# Nanobody substitutions against N-glycosidase YbiA

The target was N-glycosidase YbiA, modelled with this sequence: MSLIKFYRNNDSYGYLSNFAPYGFSLGDVFWPTVEHYFQAAKFLDQTVKLSILQTQSPMEAAKTGRDRRNKLRDDWESIKDDVMRVAVFNKFSQNKEIGQLLLATNDAHLVEHTSNDSYWADGGDGSGKNMLGLILMETRELLKIQLIK

The starting nanobody was: EVQLVESGGGVVQPGGSLRLSCAASGFTLRYHSMYWYRQAAGIERELIASILIGDTTVYVKSVKGRFTISRDNSENTMYLQMNSLRAEDTGLYYCAKRIPHAGSGGGSLRSDFYYWGQGTLVTVSS

Predicted complex (target, then binder):
């Protein structure tokens, strides 16, 4: 049993980061990163969604998505995990090189390691929910199931 | 309160077809990932199909091309169209939805991370 901790998109496991430049298509829209999609999905207002899509970096997408002047959809907390699931799945299924890298982690426990986030990440001290790590491991299993089962 | 109610199971001959329904209440189905699992006697539940936000669908290899997952958002209902049924498809079929914010360990397929329906029985026999 191995443990993989990741955070920055320029580390050896940086392809696991939502900021990593592995885009994907959903419908007729190409999303440059998981972060762009995740932040845009917070809003029903199409003008806000477009402004996030057009940001030059995932950092700017995140900044726009946290702007309180934009009205957050009422059901955001109930859907945010499924929003992350569809984005992460399409990122790895549409980018074969990192799909193979994710599969190569086998059964390793994947942890987003940062003190900056206790929901998506481990909170730095391991107390966080690590929901991104869980969704990455779910995605790994879905990719295996499509190949083997 | 989240509730899932499966229906449409029955007895069918090999090569036949069935359509299962999963009526959902307590949430708006179109905004959530939904799953079909099946359970043969003496075996743990296995994921067979999922439909994610948008039109992303995932199938296990043994049902791909034979089963089609879909949903009707106006009826808040998910479907599983099962064609070319085989004896090994016999089992109890469940629809499932992830509990929000659930999970804290390895393995995303733990049964305590989902809301489940009661199941609908499919029997494929000659």
């Amino acid at each position: 049993m191995s443990l993989i901790k990741f955070y920055r998109n320029n580390d050896s496991y940086g392809y696991l980061s939502n900021f990593a430049p592995y885009g994907f298509s959903l419908g007729d829209v190409f999303w440059p990163t998981v972060e762009h999609y995740f932040q845009a999905a917070k809003f029903l207002d199409q003008t806000v969604k477009l402004s996030i899509l057009q940001t030059q970096s995932p950092m700017e997408a995140a900044k726009t998505g946290r702007d309180r002047r934009n009205k957050l959809r009422d059901d955001w907390e109930s859907i945010k995990d499924d929003v992350m699931r569809v984005a992460v799945f399409n990122k790895f299924s549409q980018n074969k090189e990192i799909g193979q890298l994710l599969l190569a982690t086998n059964d390793a426990h994947l942890v987003e390691h940062t003190s900056n986030d206790s929901y998506w990440a481990d909170g730095g001290d391991g107390s966080g929910k690590n929901m991104l790590g869980l969704i990455l491991m779910e995605t790994r299993e879905l990719l295996k199931i499509q190949l083997i089962k | 309160e989240v509730q899932l109610v499966e229906s449409g199971g029955g007895v069918v001959q090999p090569g036949g077809s069935l359509r299962l329904s999963c009526a959902a209440s307590g949430f708006t189905l179109r905004y959530h990932s939904m799953y079909w699992y099946r359970q043969a006697a003496g075996i743990e539940r296995e994921l067979i199909a999922s439909i994610l936000i948008g039109d992303t669908t995932v199938y296990v290899k043994s049902v791909k091309g034979r089963f089609t997952i879909s949903r009707d958002n106006s009826e808040n209902t998910m479907y599983l169209q099962m064609n070319s049924l085989r004896a090994e498809d016999t089992g109890l079929y469940y629809c499932a939805k992830r509990i929000p914010h659930a999970g804290s360990g390895g393995g995303s397929l733990r049964s305590d991370f989902y809301y489940w329906g009661q199941g609908t029985l499919v029997t494929v026999s000659s």

Every structure and outcome that follows was computed, and none was measured.

## I53L, H101M and S104D

The first step changed three nanobody residues, numbered sequentially along the chain. In CDR2, Ile53 rested against the target's Asp82, Val83 and Val86. In CDR3, His101 hydrogen-bonded to target Asp81 and Tyr119, while Ser104 only grazed Lys129 and Leu134.

The variant scored below the starting design, which remained the baseline. No reliable binding pose emerged. Methionine could not have replaced histidine's side-chain hydrogen bonding, but any of the substitutions may have been responsible.

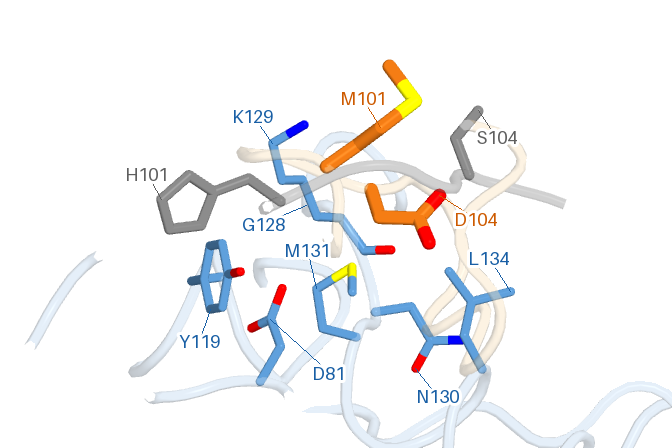
H101M and S104D on the earlier pose near target Asp81, Tyr119 and Lys129, with old side chains gray, new ones orange and target residues blue. Only one of the repeated predictions is pictured each time, with dashes for its possible hydrogen bonds; some don't hold up in repeat predictions, and the text doesn't count them.

## L52I

Leu52, in CDR2, lay against Val86 and Phe89, a hydrophobic patch on a target helix. With isoleucine there, the design scored below the baseline and could not be placed with confidence. Isoleucine is just as greasy but branches nearer the backbone, so shape probably mattered.

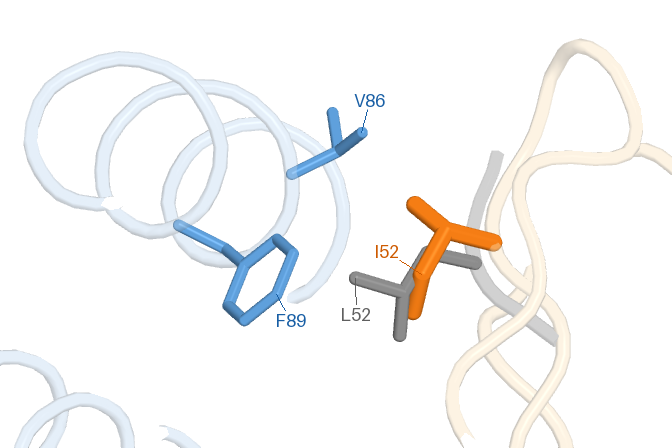
L52I laid onto the earlier pose, beside target Val86 and Phe89.

## A102V

The next step enlarged Ala102 of CDR3, which just brushed the target's Met131 and Leu134. Valine scored below the baseline, leaving the pose uncertain. Such faint contacts did not explain the loss.

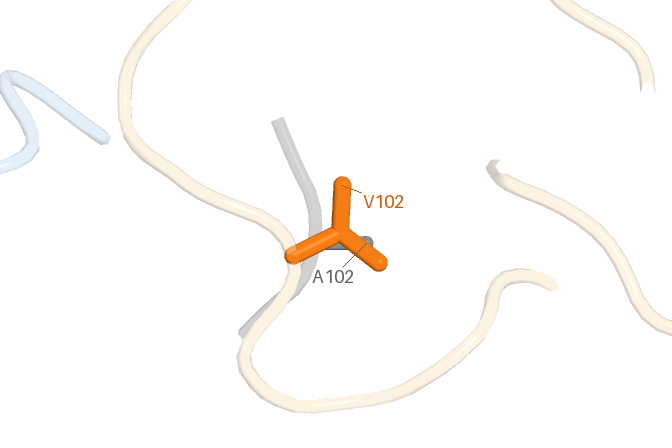
A102V on the earlier pose, with no target residue near enough to draw.

## L52N, I53L and S104G

Here the nanobody's Leu52 and Ile53, which together covered the target helix around Val86, changed along with the peripheral Ser104. The combination scored below the baseline and gave no dependable pose. A polar asparagine would be expected to suit that hydrophobic patch poorly, although its effect was not isolated.

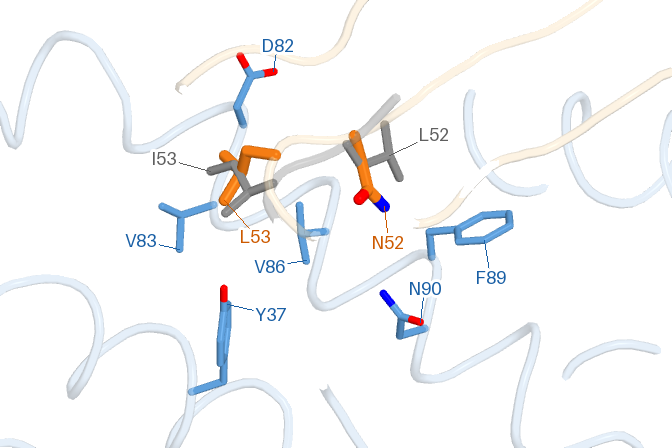
L52N and I53L with target Asp82, Val83, Val86 and Phe89.

## R98F

Arg98 of CDR3 formed a salt bridge with target Glu138 and leaned on target Arg85, despite their shared positive charge. Phenylalanine in its place scored below the baseline, with no convincing pose. Losing the salt bridge probably cost more than relieving the repulsion gained.

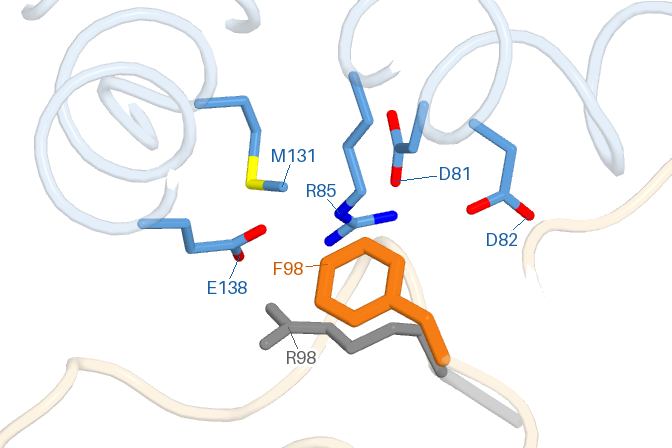
R98F on the earlier pose, near target Arg85 and Glu138.

## G106D

Gly106 sat in CDR3 at the fringe of the interface, skimming the target's Leu134 and Met137. Aspartate there scored far above the baseline, and G106D was carried forward.

Asp106 itself only grazed target His109 and Met137. Nearby, however, the backbone of nanobody Gly105 gained a hydrogen bond to His109, and nanobody Ser108 left target Glu138. Replacing a flexible glycine may have favored a loop shape that met the target better.

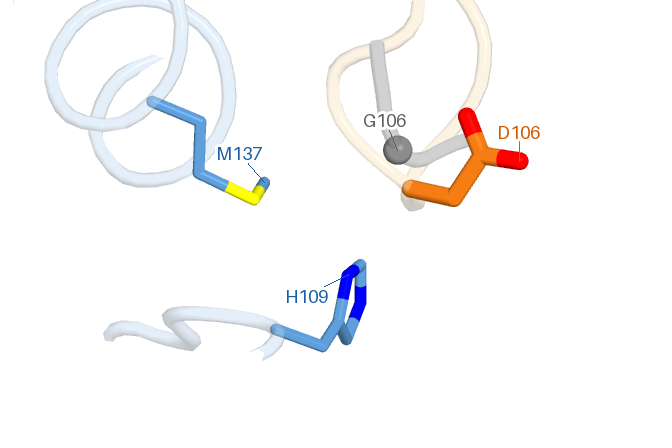
G106D beside target His109 and Met137.

## S104I, G105Q and D106T

This step rewrote the same stretch of CDR3. Ser104 brushed target Leu134, Gly105 made the backbone bond to target His109, and Asp106 lay lightly against His109 and Met137. The result scored far below the baseline and had no reliable pose. These side chains may have disrupted the loop's shape, but their individual effects could not be separated.

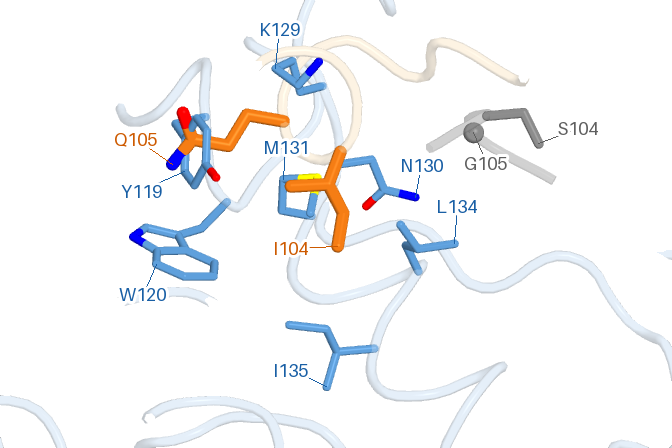
S104I and G105Q on the earlier pose, near target Tyr119, Met131 and Leu134.

## S50Y

Ser50, in CDR2, had no lasting contact with the target. Substituting tyrosine gave a design that scored far below the baseline.

The ring did reach target Phe89 and Leu142, but a backbone hydrogen bond from nanobody His101 to target Lys129 disappeared. The extra bulk may have nudged the nanobody out of position, buying local packing at the expense of CDR3.

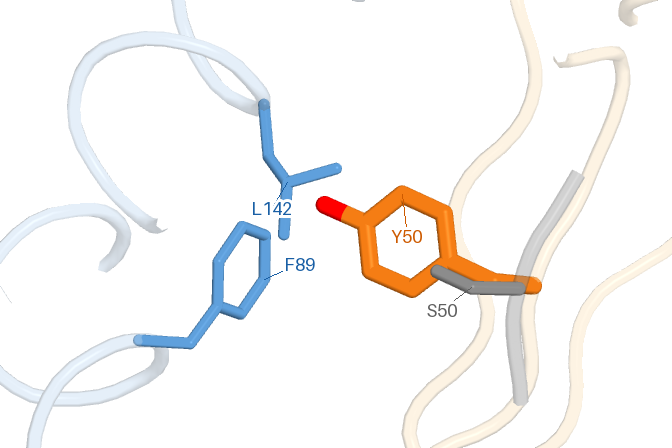
S50Y with target Phe89 and Leu142.

## H32L

In CDR1, His32 sat against target Ile79 and hydrogen-bonded to target Asp82. The leucine variant scored far below the baseline, and its placement was unresolved. Leucine could offer a hydrophobic surface to Ile79 but no side-chain donor to Asp82, which was the likely problem.

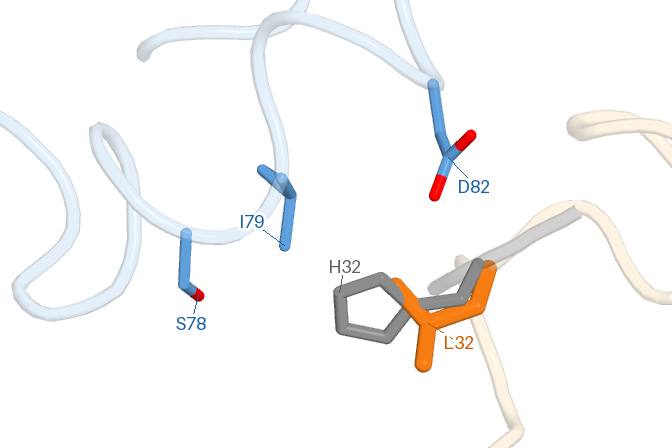
H32L on the earlier pose, beside target Ser78, Ile79 and Asp82.

## G105P

Back in CDR3, proline replaced Gly105, whose backbone bonded to target His109. This scored above the baseline, so G105P joined G106D in the design carried forward.

Pro105 kept the same hydrogen bond. Because proline restricts the backbone, it may have held the loop in a suitable shape, with less freedom to lose on meeting the target.

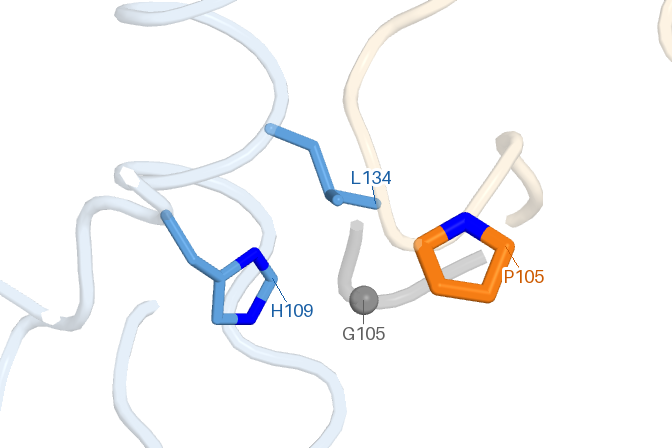
G105P near target His109 and Leu134.

## H32L with Pro105 in place

H32L was then tried on the updated nanobody, where His32 still touched target Ile79 and bonded to Asp82. Once again it scored far below the baseline, without a trustworthy pose. The change in CDR3 apparently had not made this polar CDR1 contact dispensable.

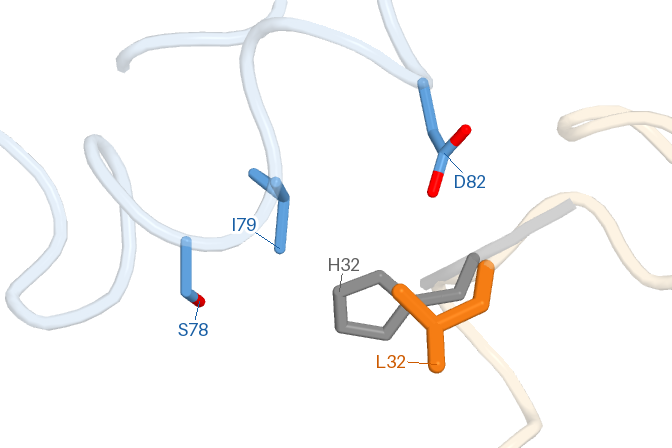
H32L overlaid on the preceding baseline's pose, with target Ser78, Ile79 and Asp82.

## H101R

By now, His101 of CDR3 both packed against and hydrogen-bonded to target Tyr119. It also bonded to the backbone of target Glu77 and, through its own backbone, to target Asp81 and Lys129. Arginine at this position scored far below the baseline.

Arg101 gained a salt bridge with Glu77 and kept the Asp81 bond and Tyr119 packing. It lost the other hydrogen bonds, though, and brought its positive charge near target Lys80. Those costs plausibly outweighed the new ion pair.

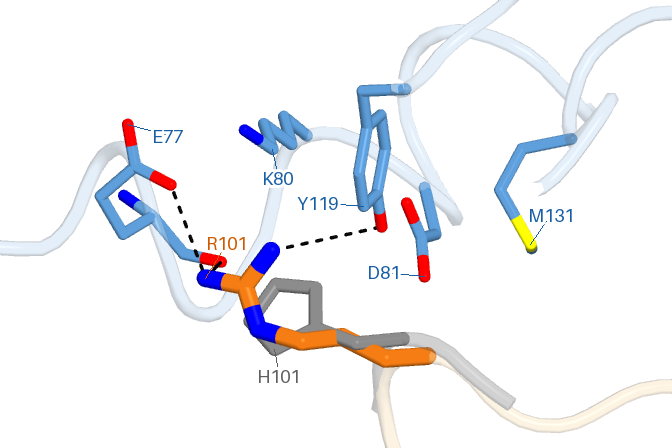
H101R among target Glu77, Lys80, Asp81 and Tyr119.

## S33A, H101G and D106E

This step spanned CDR1 and CDR3. Ser33 bonded to target Asp82 through both backbone and side chain, His101 held the network just described, and Asp106 scarcely reached target Met137. Together the substitutions scored above the baseline, and all three were kept.

Ala33 retained its backbone bond and packing with Asp82. Gly101 gave up the Glu77 and Tyr119 contacts but preserved the backbone bonds to Asp81 and Lys129. Glu106 grazed target His109 and Met137, and nanobody His32 gained contact with target Ser78. The backbone bonds at 33 and 101 seemed sufficient here, although no single substitution could be credited with the gain.

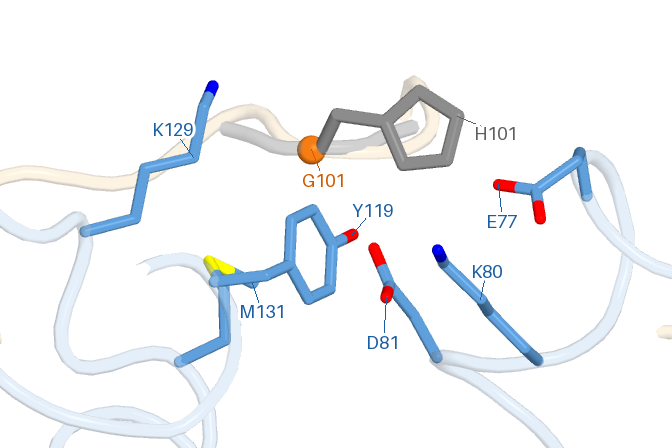
H101G with target Glu77, Asp81, Tyr119 and Lys129.

## L52G

Next, nanobody Leu52 lost the side chain that covered target Val86 and Phe89. The design scored far below the baseline. It adopted a different pose, with Gly52 only just reaching target Glu138. As with isoleucine earlier, the result suggested that leucine's particular fit helped to position CDR2.

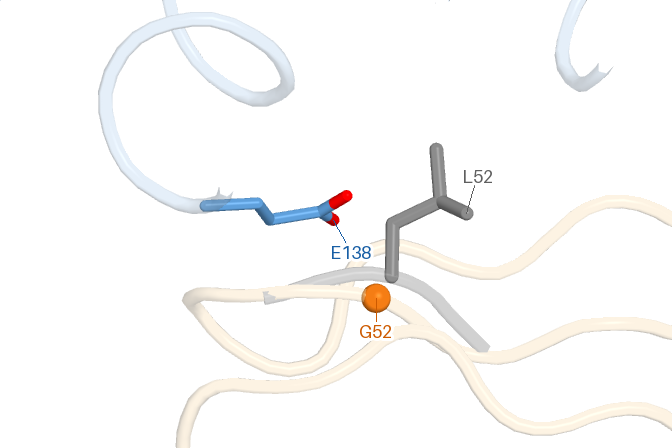
L52G near target Glu138, with the old binder laid onto the new pose.

## G101L

Gly101 of CDR3 engaged target Asp81 and Lys129 through its backbone. With leucine there, the nanobody scored far below the baseline and no clear pose was found. Size alone was an unlikely cause, since histidine had fitted. A branched, nonpolar side chain may have crowded this polar site while offering no hydrogen bond in return.

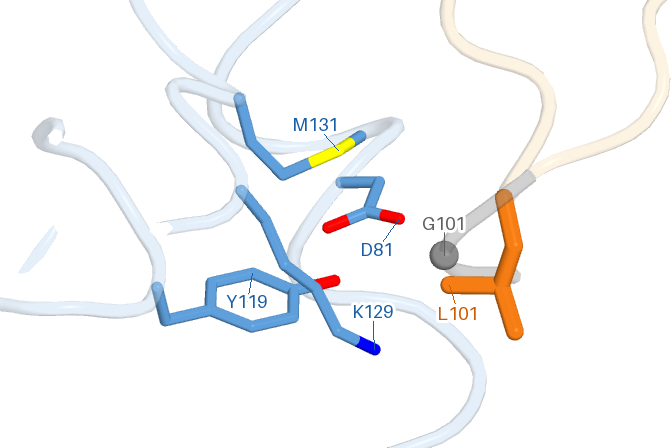
G101L with target Asp81, Tyr119, Lys129 and Met131.

## I53P

Proline was tried at Ile53, the CDR2 residue resting on target Asp82, Val83 and Val86. It scored about level with the baseline, and isoleucine stayed. Pro53 still met Asp82 and Val86 but no longer Val83. Either that contact contributed little, or a stiffer backbone may have offset its loss.

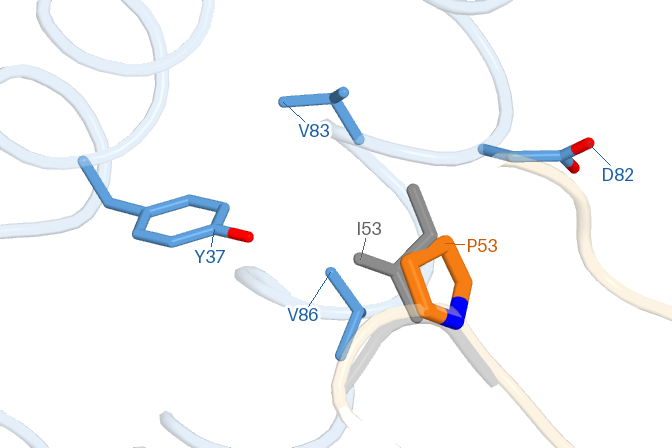
I53P beside target Asp82, Val83 and Val86.

## T56L

Thr56, also in CDR2, touched target Phe89 and hydrogen-bonded to target Asn90. The leucine substitution scored far below the baseline. Leu56 kept the contact with Phe89 but lost the bond to Asn90, suggesting that threonine's hydroxyl was worth more here than extra hydrophobic surface.

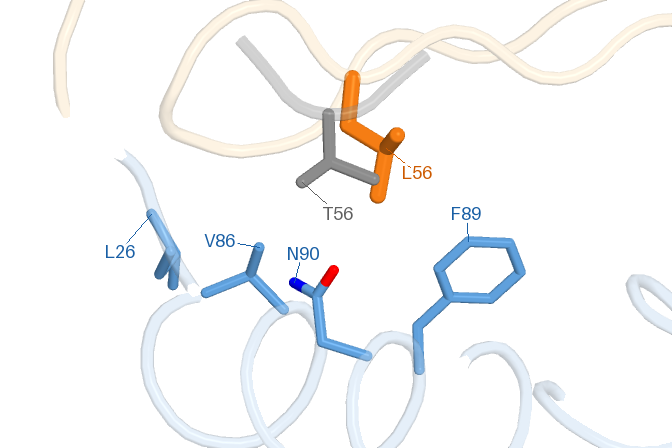
T56L with target Leu26, Val86, Phe89 and Asn90.

## S33A, H101G, G105P and G106E together

The best design carried these four substitutions and scored far above the start, with a confidently predicted interface.

Its sequence was: EVQLVESGGGVVQPGGSLRLSCAASGFTLRYHAMYWYRQAAGIERELIASILIGDTTVYVKSVKGRFTISRDNSENTMYLQMNSLRAEDTGLYYCAKRIPGAGSPEGSLRSDFYYWGQGTLVTVSS

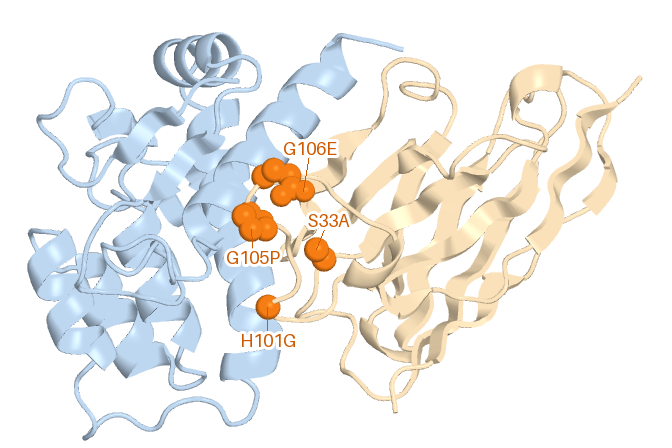
The whole final complex, with the target pale blue, the nanobody pale orange and side chains that differ from the start as orange spheres.

## What the predictions favored against YbiA

Along the target helix bearing Val86 and Phe89, the predictions favored a closely fitted CDR2: leucine at 52, isoleucine or proline at 53, and threonine at 56 to reach Asn90. The nanobody's Val58, Val60 and Lys61 extended the modelled interface toward the target's C-terminal end. The favored polar anchors were nanobody His32 with target Asp82, and nanobody Arg98 with target Glu138.

Elsewhere, the predictions rewarded designs that presented their backbone for hydrogen bonding. The best had small residues at 33 and 101, proline at 105 by target His109, and an acidic residue at 106. The computed results argued against reshaping or removing the Leu52 side chain, adding tyrosine's bulk at 50, placing arginine or leucine at 101, and trading the polar side chains at 32, 56 or 98 for hydrophobic ones.